Researcher: The target is a PadR family transcriptional regulator from Paenibacillus: MNTLAYGLLSLLSYSPDSGYDLMLKIQSCWPAKHSQIYPLLSQMESEGYVRHVLVTQTDKPDKKVYSITDKGRDALRAWLTVPANDPVIRDELILKVFAMDQGDPDDMKRQLELRINYCRDRVHWLDRKIEFYSSKEPPPSRGMRLLLERGRFATQSDLNWAEWALEQLQDES

The starting minibinder is: MTKEEKEKKMQEELFKVLKKMNKLDERKKNGEIDSNQFLKEMMALVDEAQEIIKKYGGSEPDAMFFILFYFQKTR

In silico complex, binder last:
């Protein structure tokens, strides 16, 4: 199974879902084409990782609702033991910093100010989400808490760097 | 309203939000908006999805999906 298949298993591990809704959800999270998803669900079912039931709809063809099987849960569990690939990070601002001596320092100060505002808005939004989920009953999953905090740590670190860099450029005058 | 009716209406409203998210992604890729504008609008769409899920009594996995979408789209 490829990463897209494990993504579908992960979604189904929380609850059964229609093929249409799975397609919409996974396309929002992972680069995939419509033409990949239905054949992949069919293959996963033929291999025993998922199964479907037909749900009757008024004036529409029956819809397929997929559920993860015990074999699918075992495969997801085994996949979780495999080390994750190295992260890929792209940041256009770093390229601009590398080349800044070719331009006006005031343009770099404006770029850093934009980054600072971006990071401040993102930290504020993340703090609201962390607070919202901390108040829920039942509490959110461990994975959700880790992902929210990871986002906040990364954004705060980038904010700290951008503020420091701006101060360096202002002190040079 | 039955549980099944709530679920159907919730999915219909969430589908509309997903379509807006896809269009917003296209605008960013086409250069029509910058990263700050994209972030502001995407955060608002995630907030809208959370309000829909709250409105219909939806589960944490539904809400978690939209949070993971945010992290994927904004990296």

Modeller: All structures and outcomes here are predicted rather than measured, so real binding may differ.

Researcher: What does Ser35Phe do in the binder's second helix?

Modeller: Computed binding goes down. Serine only grazes the target's Tyr118, and with phenylalanine the binder has no reliably predicted placement. A bulky ring may be hard to accommodate here.

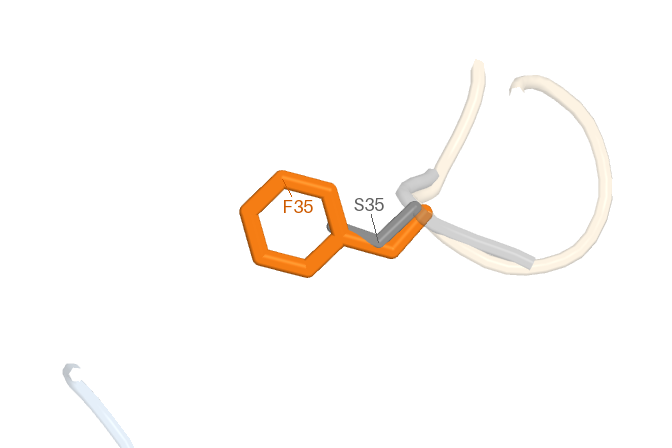
Ser35Phe overlaid on the earlier pose, with the old side chain gray and the new one orange; target residues, otherwise blue, are too distant to appear. Throughout, dashed lines are the polar contacts of just the one model drawn; a bond that most other predictions lack is treated as absent in the text.

Researcher: And Met43Ile, along the same helix?

Modeller: It is predicted to be deleterious. Methionine lies against the target's Trp125, while isoleucine gives no dependable complex. Branching near the backbone may keep it from following the indole surface as flexible methionine can.

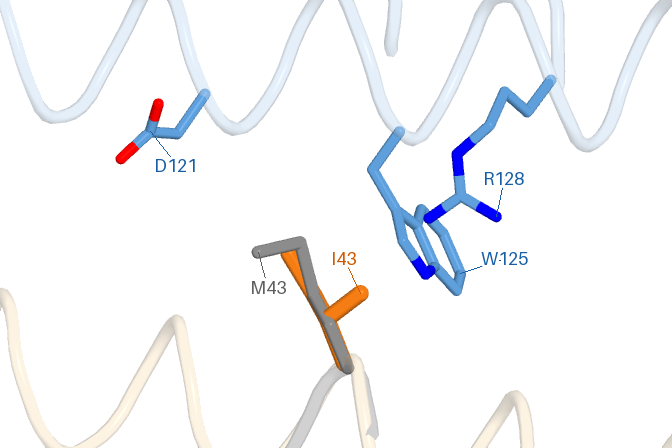
Met43Ile overlaid on the earlier pose, with target Asp121, Trp125 and Arg128.

Researcher: How does Leu18His fare in the first helix?

Modeller: It is predicted to be neutral, so leucine stays. Both side chains rest on the target's Leu24, but the binder shifts. Among other changes, its Glu60 trades contacts with target Pro140 and Ser141 for a salt bridge to Lys136. Gains and losses may cancel.

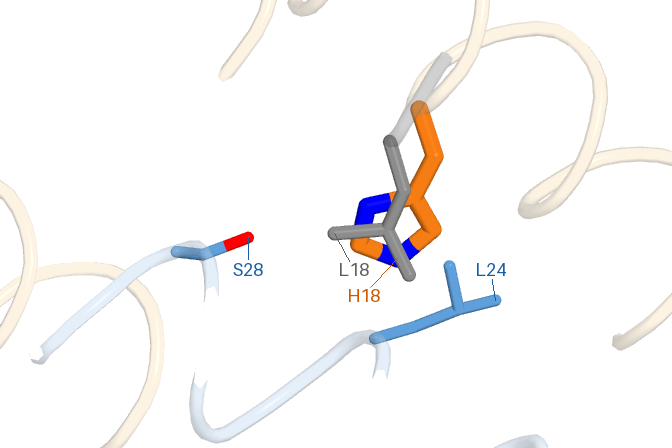
Leu18His with target Leu24 and Ser28.

Researcher: What about Met43Leu?

Modeller: That variant comes out behind in the prediction. No trustworthy arrangement replaces methionine's packing on the target's Trp125. Leucine is similarly sized and nonpolar, which suggests that shape matters.

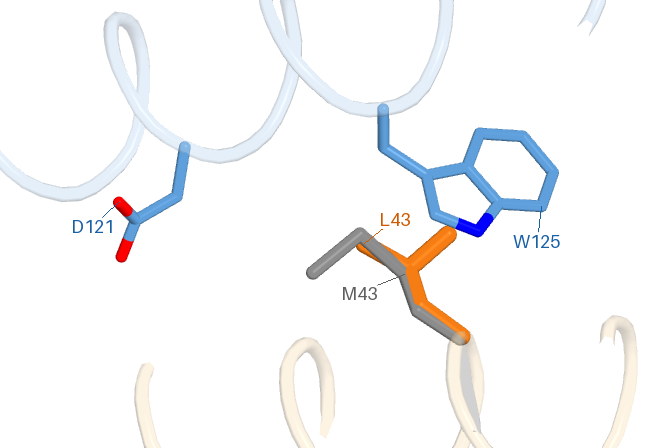
Met43Leu overlaid on the earlier pose, with target Asp121 and Trp125.

Researcher: And Met43Tyr?

Modeller: It is a poorer predicted binder. Tyrosine could in principle stack on the target's Trp125, but the binder's placement becomes uncertain. All three replacements point to a preference for methionine's slender, unbranched chain.

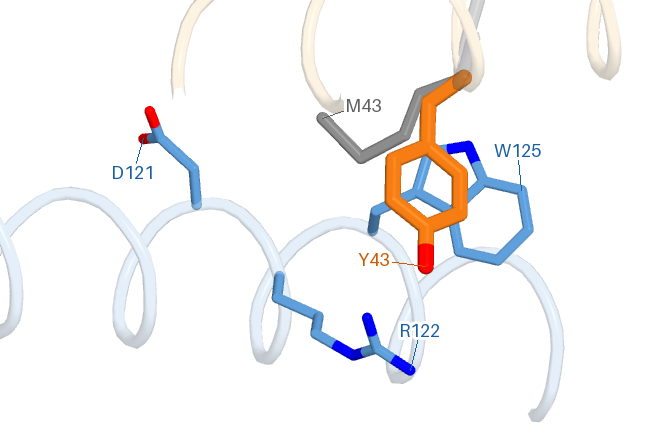
Met43Tyr overlaid on the earlier pose, with target Asp121, Arg122 and Trp125.

Researcher: What happens with Ser35Leu?

Modeller: Computed binding drops. Serine's light touch on the target's Tyr118 gives way to an uncertain complex, as it does with phenylalanine. This position may need something small or polar.

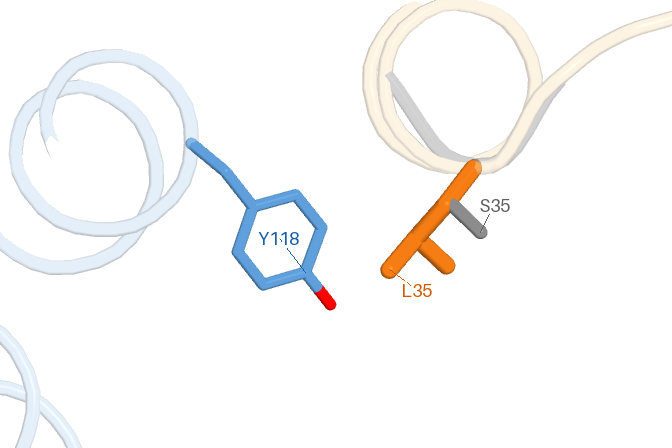
Ser35Leu overlaid on the earlier pose, with target Tyr118.

Researcher: How about Phe71Tyr, in the third helix?

Modeller: The mutation is predicted to be deleterious. Phenylalanine sits among the target's Leu126, Leu147, Leu148 and Gly151, whereas the tyrosine variant cannot be placed reliably. The hydroxyl adds length and polarity, probably unwelcome in that nonpolar pocket.

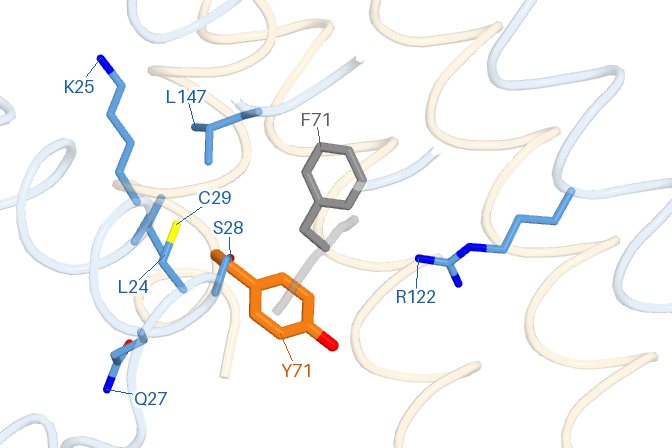
Phe71Tyr overlaid on the earlier pose, with target residues including Cys29, Arg122 and Leu147.

Researcher: What does Asn36Leu do in the second helix?

Modeller: Computed binding is about unchanged. Either residue leans on the target's Tyr118, so the amide seems dispensable. The binder's Thr74 adds a backbone hydrogen bond to target Arg122, without evident benefit. Asparagine stays.

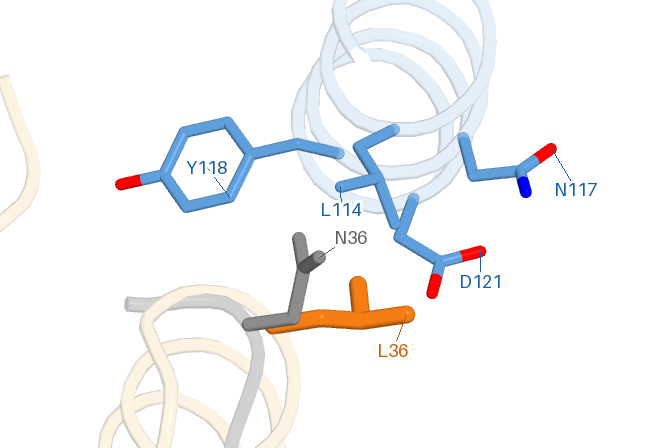
Asn36Leu with target Leu114, Asn117, Tyr118 and Asp121.

Researcher: And Asp47Gln, farther along that helix?

Modeller: It falls behind in the prediction. Aspartate hydrogen-bonds to the target's Trp125 and forms salt bridges with Arg128 and Lys129. Glutamine yields no convincing complex, plausibly because a neutral amide cannot balance those two positive charges.

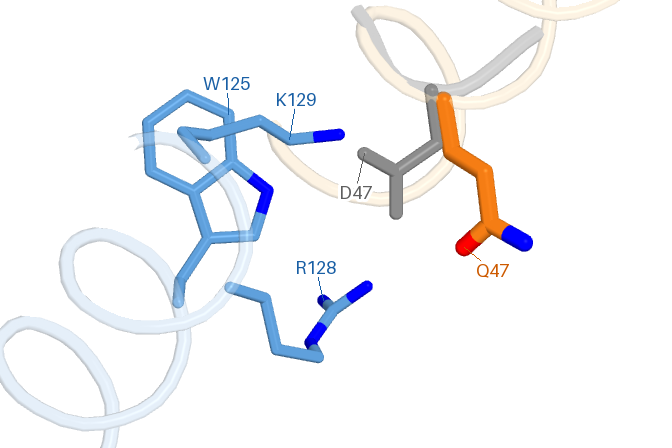
Asp47Gln overlaid on the earlier pose, with target Trp125, Arg128 and Lys129.

Researcher: What about Lys54Glu, near the end of the second helix?

Modeller: Computed binding goes up by a large margin, making this the best design so far. Lysine has no consistent partner, whereas glutamate lies against the target's Phe132 and forms a salt bridge with Lys136. Reversing the charge likely turns repulsion into attraction. Elsewhere, binder Met64 reaches target Gly143, and binder Thr74 gains a backbone hydrogen bond to target Arg122.

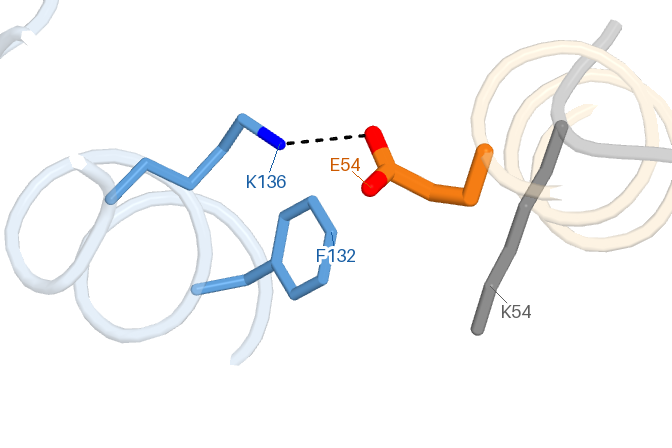
Lys54Glu with target Phe132 and Lys136.

Researcher: With Glu54 carried forward, what does Tyr70Phe do in the third helix?

Modeller: It is predicted to be beneficial and is kept. Both rings press against the target's Arg122 and Trp125, while the binder's Phe71 loses a contact with Arg122. These contacts do not explain the gain, though removing the hydroxyl may make the ring less costly to bury.

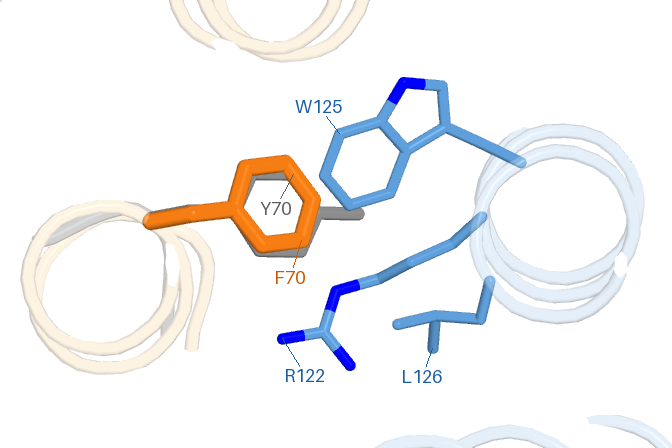
Tyr70Phe with target Arg122, Trp125 and Leu126.

Researcher: How does the round with Glu54Pro turn out?

Modeller: It gives a poorer predicted binder than the best design so far. Proline loses the packing on target Phe132 and the salt bridge to Lys136, and it may also distort the helix. New packing between binder Gln50 and target Lys129 apparently cannot compensate.

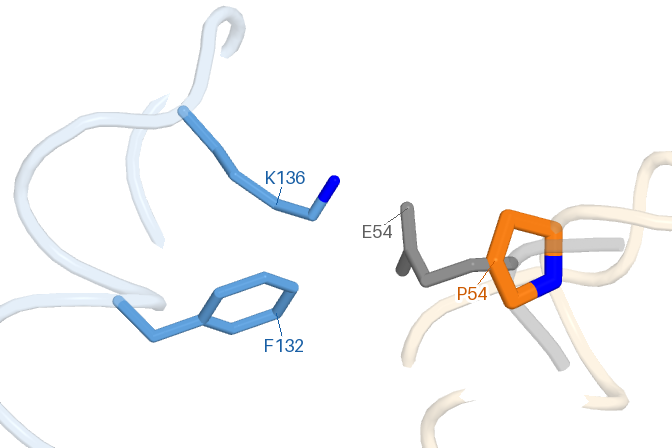
Glu54Pro with target Phe132 and Lys136.

Researcher: And Lys19Met, in the first helix?

Modeller: It comes out level in the prediction and is not kept. Lysine has no lasting contact, and methionine merely brushes the target's Leu24, probably burying too little surface to matter.

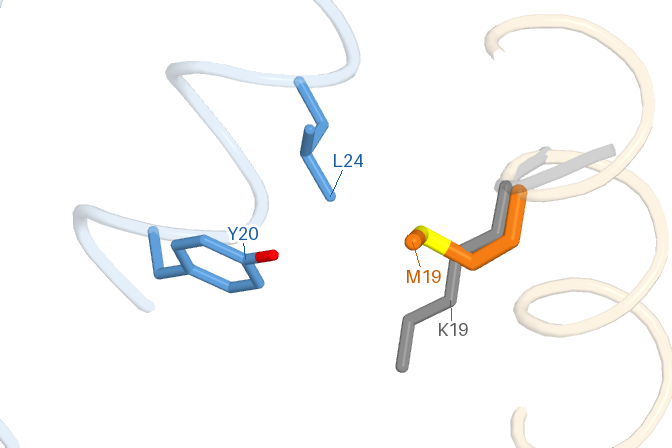
Lys19Met with target Tyr20 and Leu24.

Researcher: What happens with Glu54Arg?

Modeller: Computed binding goes down. Arginine keeps neither of glutamate's contacts with target Phe132 and Lys136, although binder Phe71 touches target Arg122 again. Like lysine, it brings positive charge toward Lys136, supporting the inference that an acid suits this spot.

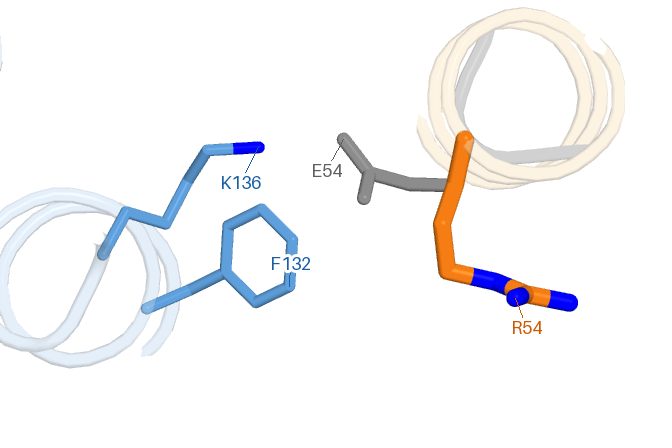
Glu54Arg with target Phe132 and Lys136.

Researcher: What does Phe71Leu do?

Modeller: It comes out ahead in the prediction and joins Glu54 and Phe70. Of the ring's target partners, Leu126, Leu147, Leu148 and Gly151, leucine retains only Leu147, and it adds a backbone hydrogen bond to Arg122. The binder's Ile67 also loses touch with Leu147. Given tyrosine's result, a smaller nonpolar residue may settle more comfortably here despite less packing.

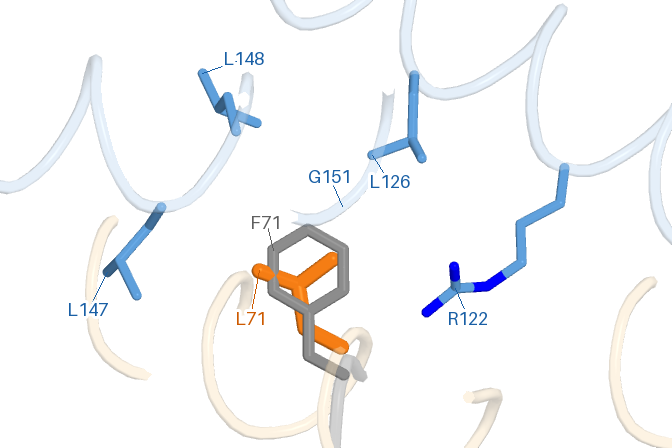
Phe71Leu with target Arg122, Leu126, Leu147, Leu148 and Gly151.

Researcher: And Ile67Thr, a helical turn away?

Modeller: The predicted effect is neutral, and isoleucine stays. Threonine still meets the target's Met144 and Leu148 but no longer reaches Trp125. Binder Gln50 gains packing against target Lys129, which might offset that loss.

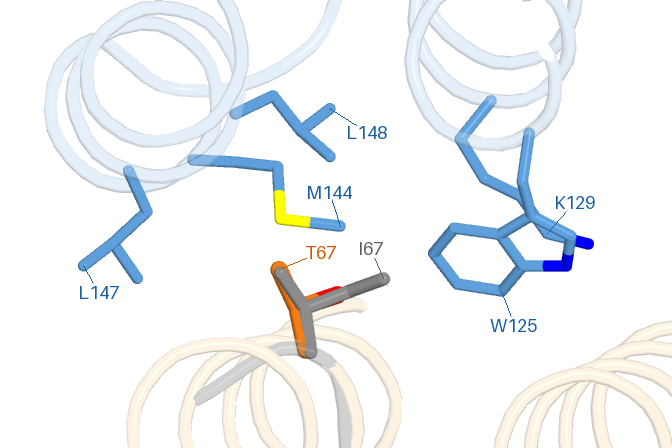
Ile67Thr with target Trp125, Lys129, Met144, Leu147 and Leu148.

Researcher: How about Lys19Arg?

Modeller: Computed binding holds about steady, so lysine remains. In the best design so far it just skims the target's Leu24, and arginine does likewise with the same charge. The position appears peripheral.

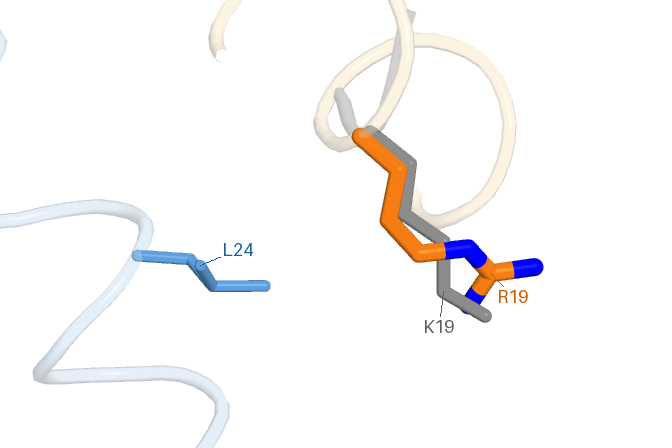
Lys19Arg with target Leu24.

Researcher: What does Gln50Glu do in the second helix?

Modeller: It is predicted to be neutral and is not carried forward. Glutamine hydrogen-bonds to the target's Lys129 and rests on Phe132. Glutamate instead lies against Lys129 and Tyr133, with a salt bridge to the former and a hydrogen bond to the latter. Meanwhile, binder Asp47 loses its salt bridge to target Arg128, so one charge pair may simply replace another.

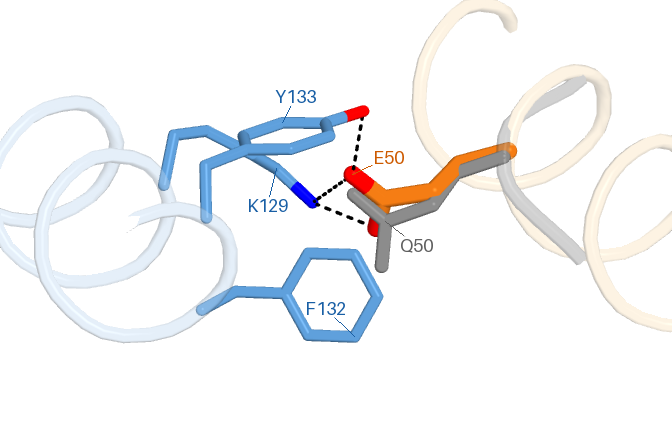
Gln50Glu with target Lys129, Phe132 and Tyr133.

Researcher: Which design is best overall?

Modeller: The one carrying Lys54Glu/Tyr70Phe/Phe71Leu, a far better predicted binder than the start, with a confidently modelled interface: MTKEEKEKKMQEELFKVLKKMNKLDERKKNGEIDSNQFLKEMMALVDEAQEIIEKYGGSEPDAMFFILFFLQKTR

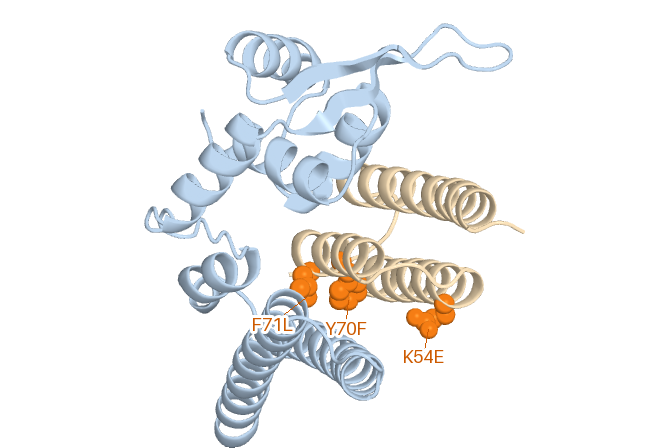
The whole final complex, with the target pale blue, the binder pale orange and the Lys54Glu/Tyr70Phe/Phe71Leu side chains as orange spheres.

Researcher: What does this target want from a binder?

Modeller: The predictions favor acids on the binder's second helix facing the target's basic residues: Asp47 for Arg128 and Lys129, and Glu54 for Lys136. Between them, position 50 accepts glutamine or glutamate. They also favor flexible Met43 against target Trp125 and small Ser35 beside target Tyr118.

On the third helix, they favor nonpolar side chains, with Phe70 on target Arg122 and Trp125, and Leu71 on target Leu147. Binder Met64 and Ile67 cover target Met144, though position 67 tolerates threonine. On the first helix, Phe15 and Leu18 meet target Leu24, and positions 18 and 19 allow some variation.

The predictions argue against bulky nonpolar residues at binder position 35, branched or aromatic replacements at 43, removing the charge at 47, a positive charge or proline at 54, and tyrosine at 70 or 71.